A nanobody against an SMI1/KNR4 family protein

The surface in question belongs to an SMI1/KNR4 family protein from Megamonas funiformis. It is made largely of loops, with short stretches of helix and strand alongside, and it mixes charged side chains with hydrophobic ones. The binder is a nanobody of 117 residues, whose variable loops are called CDR1, CDR2 and CDR3.

Target sequence: MMLDKELINKLDVILEKDNYNYTVLTKEGIKKIEEKYKIQLPQDYVDFILTYQDKNIKYDYAFVPLERSPLTTEDGYDGLIEHFFKGELEKEIKDMYEIFRDNVIPIASVAGGDLICIGVKDEYKEKIYLWWHENEWDDDPDNIRATLFLIANSFRDFILSFEYHEW

Starting nanobody: QVQLQESGGGLVQPGGSLRLSCAASGSISNILTTGWYRQAPGKQRELVAAILSSGITYYADSVKGRFTISRDNAKNTVYLQMNSLKPEDTAVYYCTAIVKGYVETYWGQGTQVTVSS

Structure prediction before any mutation:
Amino acid sequence: MMLDKELINKLDVILEKDNYNYTVLTKEGIKKIEEKYKIQLPQDYVDFILTYQDKNIKYDYAFVPLERSPLTTEDGYDGLIEHFFKGELEKEIKDMYEIFRDNVIPIASVAGGDLICIGVKDEYKEKIYLWWHENEWDDDPDNIRATLFLIANSFRDFILSFEYHEW
Amino acid sequence: QVQLQESGGGLVQPGGSLRLSCAASGSISNILTTGWYRQAPGKQRELVAAILSSGITYYADSVKGRFTISRDNAKNTVYLQMNSLKPEDTAVYYCTAIVKGYVETYWGQGTQVTVSS
């Protein structure tokens, strides 16, 4: 289990019961995704999503990203996560596959159609990104990096970066 | 206002070391992230290392294990210790900050690092 004590203590503070209806994501469902797309999901993310499916980040917790994006507020904090994808995870991966291929996968929605993504390949591996849906990336479809804003070096660091923040 | 002043660049042989400094002044209590970007000729800028006010650090894969970012709160200075330098590390290095209350990232003027025999 990649959820160490520091990470669990942080999650206990920042998570609350999520009212979002969801289909359960199982360990078997994750393995099927990994086999289908020939990827390996970071274990800290896998342990999180299997353990805390009924939870989401509290409204008054926000994070400071490594790179500023158009969503980053004047206060320097990034936005409200609507929900982490659960049983619908494979559908969300499929829907974005033409853009993301096997470089990153979407793991959460942000208001307005933007996505939190986790890297699974090469220089993206384990890193957390914001994908801003208003990007134009058609000039070089092999350069998805131009559409991504780096949030954190890992899912663990992403969670640890959340702080109390009154919006 | 926050002001960022880099120092410590120069010419060094492959395998050598340099330490870059980024001294911050002004409204420094509002700094949320301090980072180092680099830009080599003909390349896009890349984030090399960063440190959040919380102490969380980031390193690009190309520099992990060789570069170390640290902060001295007494001097309001962030350091980038660069060890085992390679010709590929040749670039202008920019100190940057995300600052509470400002919509744009702050940038220093840059300092040249040249790794050449």

All structures and binding outcomes here come from computation, not measurement. Residues are numbered sequentially along each chain, without an antibody numbering scheme. Each round edits the working design, meaning the best so far, and is compared with it. Edited residues always belong to the binder. At the outset, the nanobody has no reliably predicted position on the target.

Round 1 tries Leu32→Gly in CDR1, and the result is a predicted loss. Glycine removes a hydrophobic side chain and loosens the backbone, but neither version is placed reliably enough to say which effect matters.

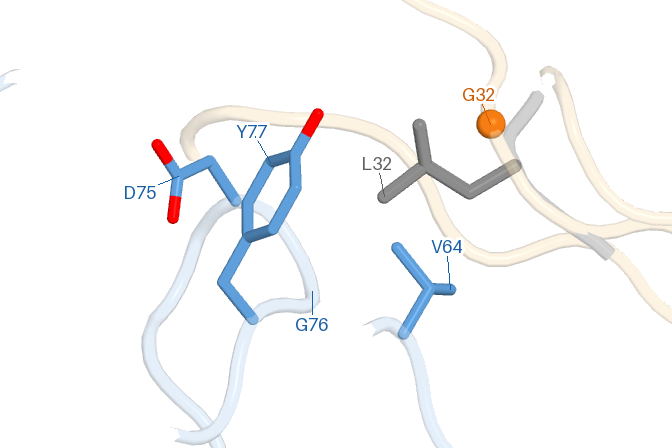
Leu32→Gly near target Val64, Asp75, Gly76 and Tyr77, with the old side chain gray, the new one orange and target residues blue. In every panel, a dashed line is a polar contact in that particular model; a bond that most other predictions lack is treated as absent in the text.

In round 2, Gly101→His in CDR3 gives a predicted loss. Histidine adds bulk and restricts backbone angles, which might hinder the loop, though there are no dependable contacts to check.

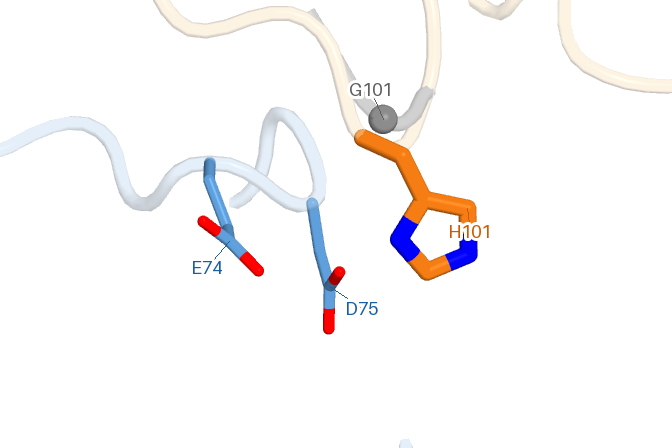
Gly101→His with target Glu74 and Asp75.

Round 3 pairs Ile56→Thr in CDR2 with Gly101→Leu, for a predicted loss. One position becomes more polar and the other bulkier. The placement stays uncertain, and the two effects cannot be separated.

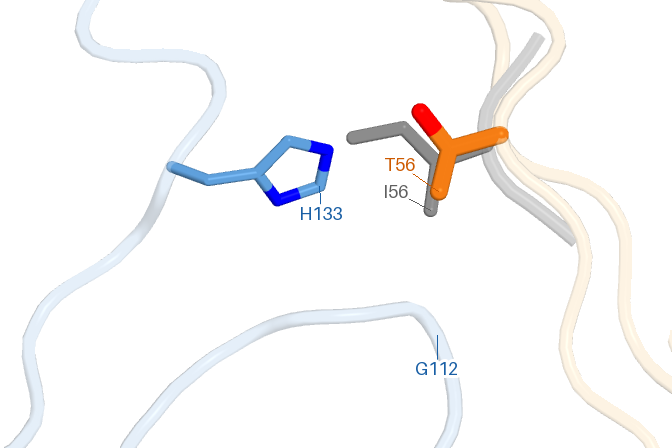
Ile56→Thr with target Gly112 and His133, the old binder laid onto the new pose.

Ile56→Leu, in round 4, leaves the prediction about level. Leucine keeps the size and hydrophobic character of isoleucine, which may be why it is tolerated. The binder remains unplaced, and the edit is not kept.

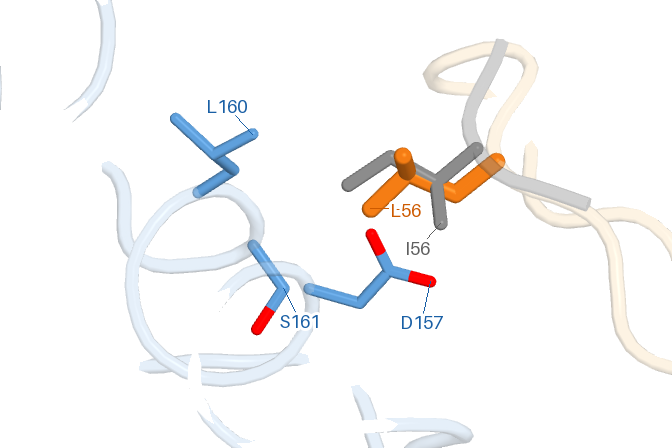
Ile56→Leu with target Asp157, Leu160 and Ser161.

Round 5 makes Leu32→Phe, a predicted loss. A large ring thus fails to help, as did removing the side chain, although the models are too uncertain to show why.

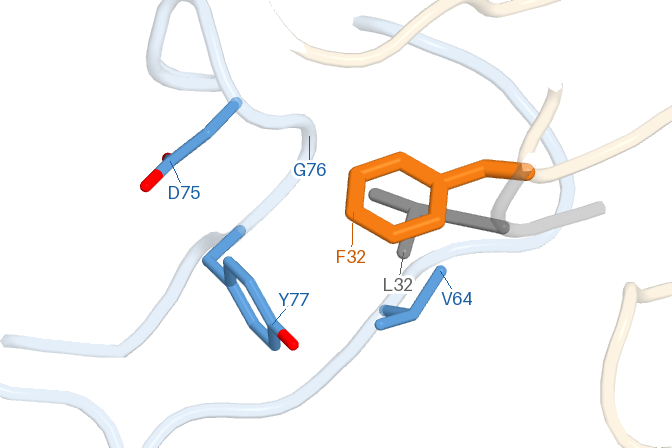
Leu32→Phe with target Val64, Asp75, Gly76 and Tyr77.

Ile98→Phe and Thr105→Ser, both in CDR3, together bring a predicted loss in round 6. One adds an aromatic ring and the other removes a methyl group. With no trustworthy interface, neither can be singled out.

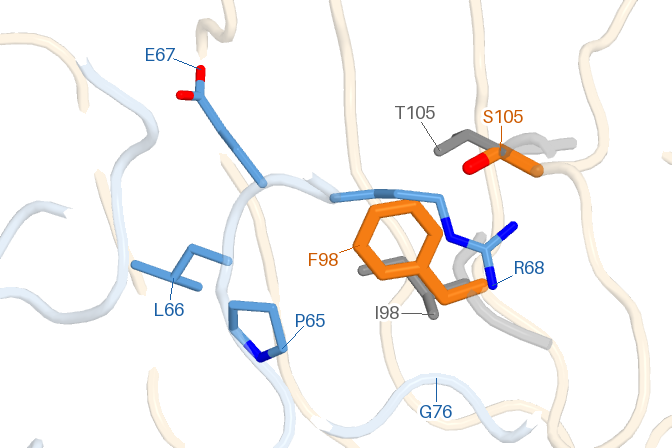
Ile98→Phe and Thr105→Ser with target Pro65, Leu66, Glu67, Arg68 and Gly76.

For round 7 the edit is Tyr58→Leu in CDR2, and it yields a predicted loss. Leucine lacks both the flat ring and the hydroxyl of tyrosine, but no reliable contacts reveal which is missed.

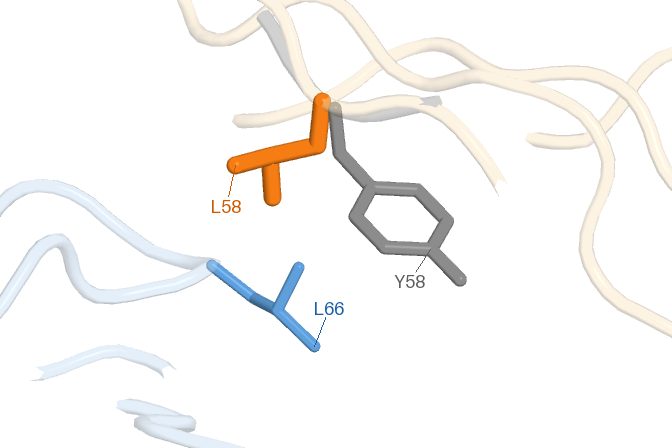
Tyr58→Leu with target Leu66, the old binder laid onto the new pose.

Round 8 combines Tyr59→Trp in CDR2 with Lys100→Arg in CDR3, ending in a predicted loss. Both edits enlarge a side chain while keeping its aromatic or positive character. The binding position is still unresolved, so the cause is too.

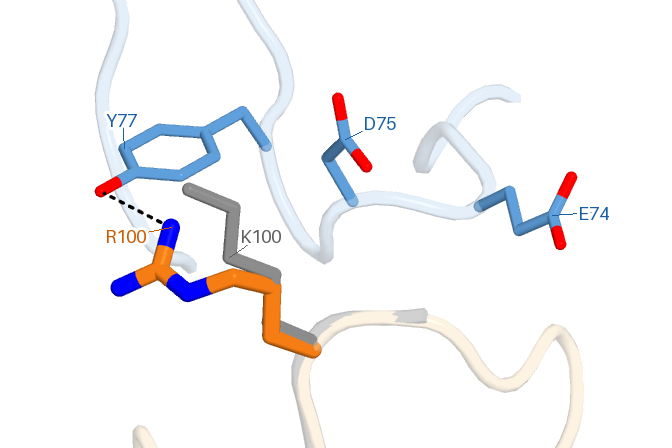
Lys100→Arg with target Glu74, Asp75 and Tyr77.

Ile56→Arg comes out as a predicted loss in round 9. Given that leucine is tolerated here, a long, charged side chain may suit the position less than a compact hydrophobic one. The model again offers no firm contacts, and the starting sequence remains the working design.

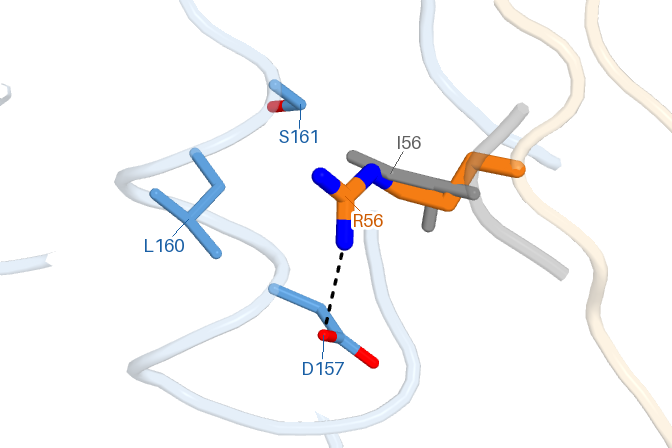
Ile56→Arg with target Asp157, Leu160 and Ser161.

Round 10 tries Tyr59→Ile, which brings a predicted gain and enters the working design. The nanobody now has a credible position on the target, with its Leu32, Ile56 and Tyr58 all in the interface. Ile59 itself makes no consistent contact with the target, so the benefit is probably indirect, perhaps through the way the neighboring backbone presents Tyr58.

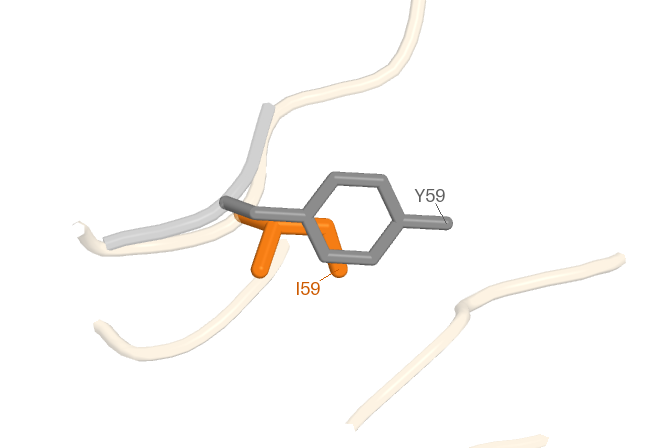
Tyr59→Ile, with no target residue close enough to be drawn.

In round 11, Tyr58→Trp produces a large predicted loss. Tyrosine rests against target Leu66, Leu150 and Asn153, whereas with tryptophan the binder no longer settles reliably. Since leucine also fared poorly in round 7, this spot seems to favor the particular shape of tyrosine, whose ring can cover the target's leucines while offering a polar edge.

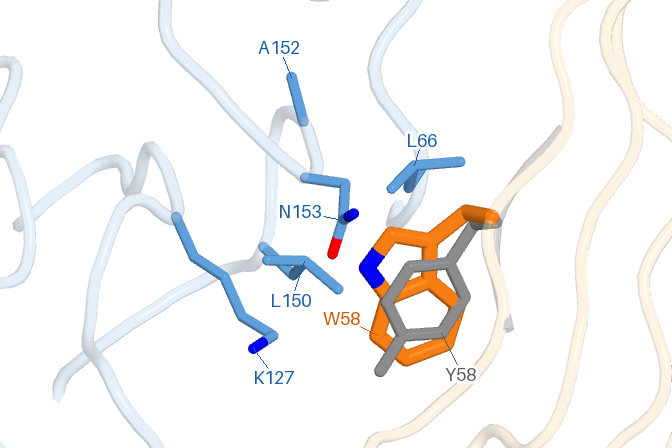
Tyr58→Trp laid onto the earlier design's pose, with target Leu66, Lys127, Leu150, Ala152 and Asn153.

Round 12 tests Leu32→Phe again, now with Ile59 present, and the predicted loss is large. Leucine nestles against target Val64, Gly76 and Tyr77, and phenylalanine leaves the whole placement in doubt. A target glycine lets a side chain come close to the backbone, where a rigid ring may not fit.

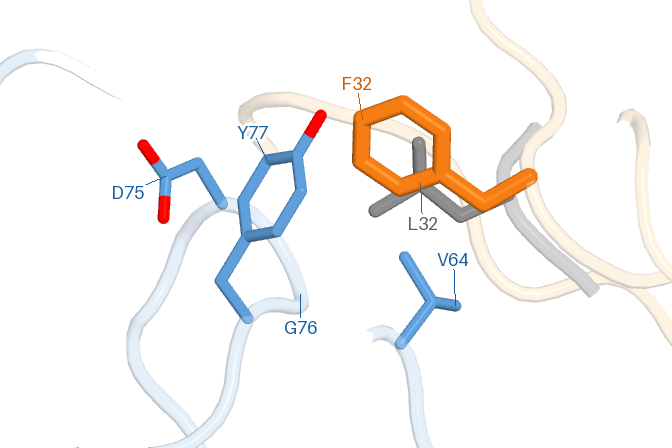
Leu32→Phe with target Val64, Asp75, Gly76 and Tyr77.

Leu32→Val, in round 13, is also a large predicted loss. The defined binding position disappears, and with it the contacts to target Val64, Gly76 and Tyr77. Valine is shorter and branches nearer the backbone, so it may not reach. Taken with glycine and phenylalanine, this suggests that the patch needs leucine's length and shape as well as its hydrophobicity.

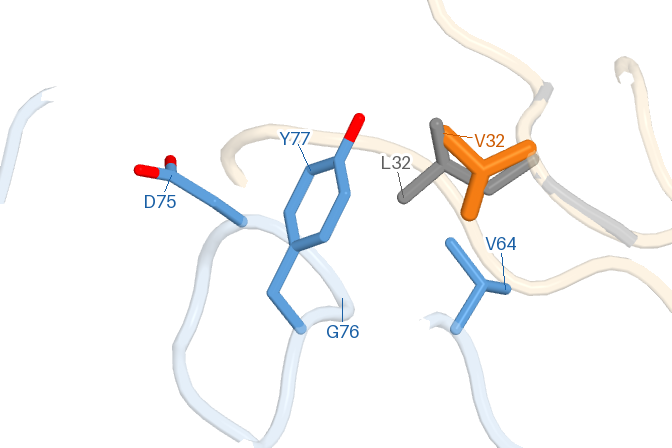
Leu32→Val with target Val64, Asp75, Gly76 and Tyr77.

Round 14 introduces Ile56→His, at a large predicted loss. Isoleucine lies along a target helix, touching Asp157, Leu160 and Ser161, while the histidine version has no dependable pose. The likely preference is for an aliphatic partner to target Leu160, consistent with the earlier results for leucine and arginine, even though an aspartate sits close by.

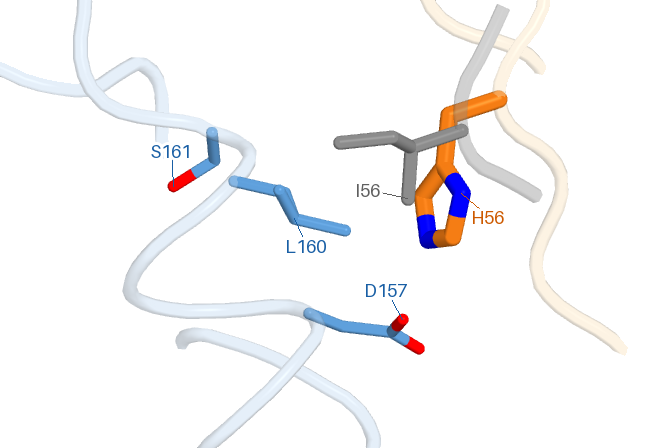
Ile56→His with target Asp157, Leu160 and Ser161.

Ser53→Gly in CDR2 and Val103→Thr in CDR3 make up round 15, a predicted gain, and both are carried forward. Ser53 only grazes target Glu163, and Gly53 has no consistent contact. Thr103 keeps valine's backbone hydrogen bond to target Arg68 but gives up its contact with Glu74. Elsewhere, binder Thr57 gains a backbone hydrogen bond to target Asn153, binder Ile56 loses touch with Asp157, and binder Tyr102 loses a backbone-to-backbone hydrogen bond with Glu74. Threonine's hydroxyl may suit these charged surroundings, or glycine may relax CDR2. The contacts do not settle the matter, and neither edit is tested alone.

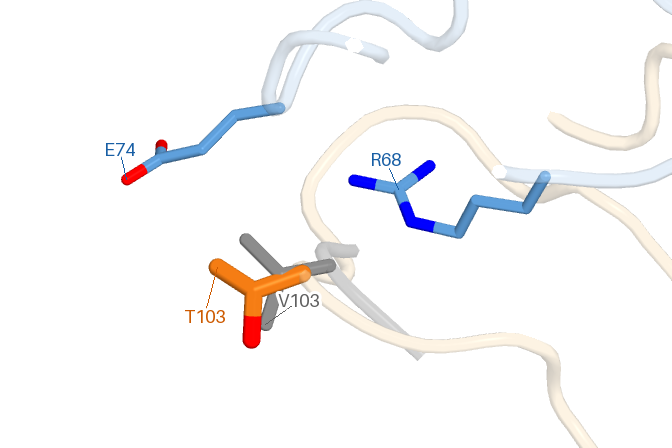
Val103→Thr with target Arg68 and Glu74.

Round 16 makes Thr33→Ser in CDR1, giving a large predicted gain, and the working design takes it up. Threonine brushes target Val64, Pro65 and Leu66, while serine brushes only Val64. Binder Ile98 now also reaches Val64, and the hydrogen bond from binder Thr57 to Asn153 disappears. Removing a methyl group plausibly lets CDR3 sit more snugly against the target loop, though these small shifts only partly explain so large a change.

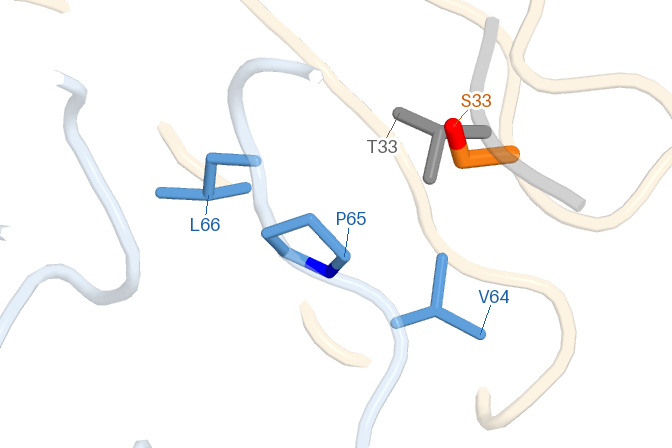
Thr33→Ser with target Val64, Pro65 and Leu66.

With Tyr102→Leu in CDR3, round 17 shows essentially no predicted change, and tyrosine stays. Both residues make a backbone hydrogen bond to target Arg68. A bond through the main chain can survive a change of side chain, which probably explains the tolerance.

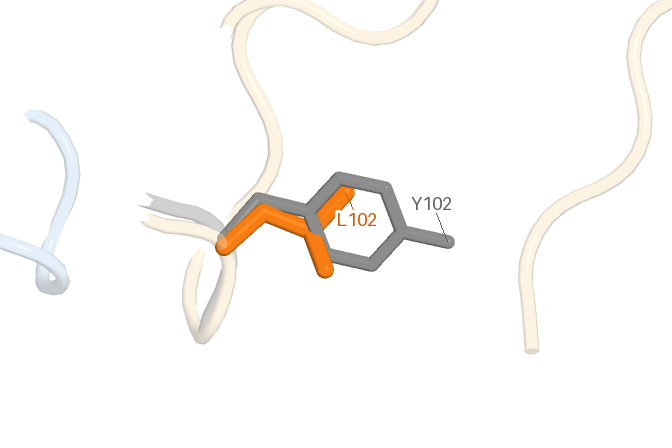
Tyr102→Leu, with no target residue close enough to be drawn.

The best design overall is the one from round 16, carrying Thr33→Ser, Ser53→Gly, Tyr59→Ile and Val103→Thr. It represents a large predicted gain over the start, and its interface is modelled with confidence.

Final nanobody: QVQLQESGGGLVQPGGSLRLSCAASGSISNILSTGWYRQAPGKQRELVAAILGSGITYIADSVKGRFTISRDNAKNTVYLQMNSLKPEDTAVYYCTAIVKGYTETYWGQGTQVTVSS

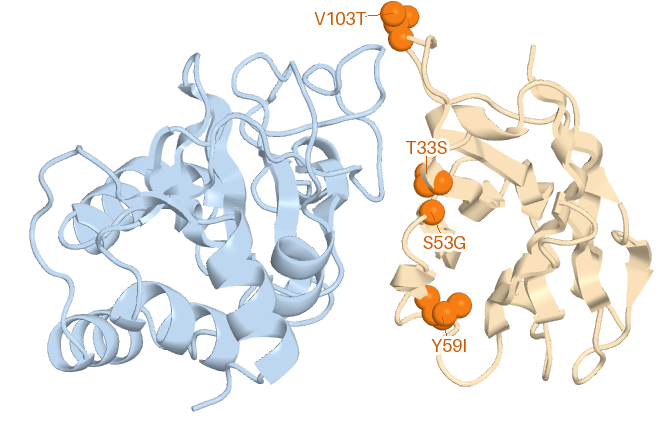
The whole final complex, with the target pale blue, the binder pale orange and side chains that differ from the start as orange spheres.

Against this target, the predictions favor a closely fitted set of hydrophobic contacts. They call for leucine at binder position 32 against target Val64, Gly76 and Tyr77, a compact aliphatic residue at 56 against Leu160 and Ser161, and tyrosine at 58 against Leu66, Leu150 and Asn153. Binder Ile98 adds packing against target Val64, Pro65, Arg68 and Gly76, and framework Leu47 also meets Leu66.

Polar contacts complete the modelled interface. From the binder's framework, Tyr37 hydrogen-bonds to target Glu67 and Asp61 forms a salt bridge with Lys127, though neither was edited. In CDR3, Lys100 lies against target Asp75, Gly101 pairs backbone to backbone with Glu74, and Tyr102 and Thr103 make backbone hydrogen bonds to Arg68. Position 102 accepts leucine about as well as tyrosine.

The predictions disfavor shrinking or enlarging binder Leu32, putting histidine or arginine at 56, swapping Tyr58 for leucine or tryptophan and, less certainly, adding a side chain at Gly101. They favor keeping those residues and adjusting their neighbors, with serine at 33, isoleucine at 59, and glycine at 53 together with threonine at 103.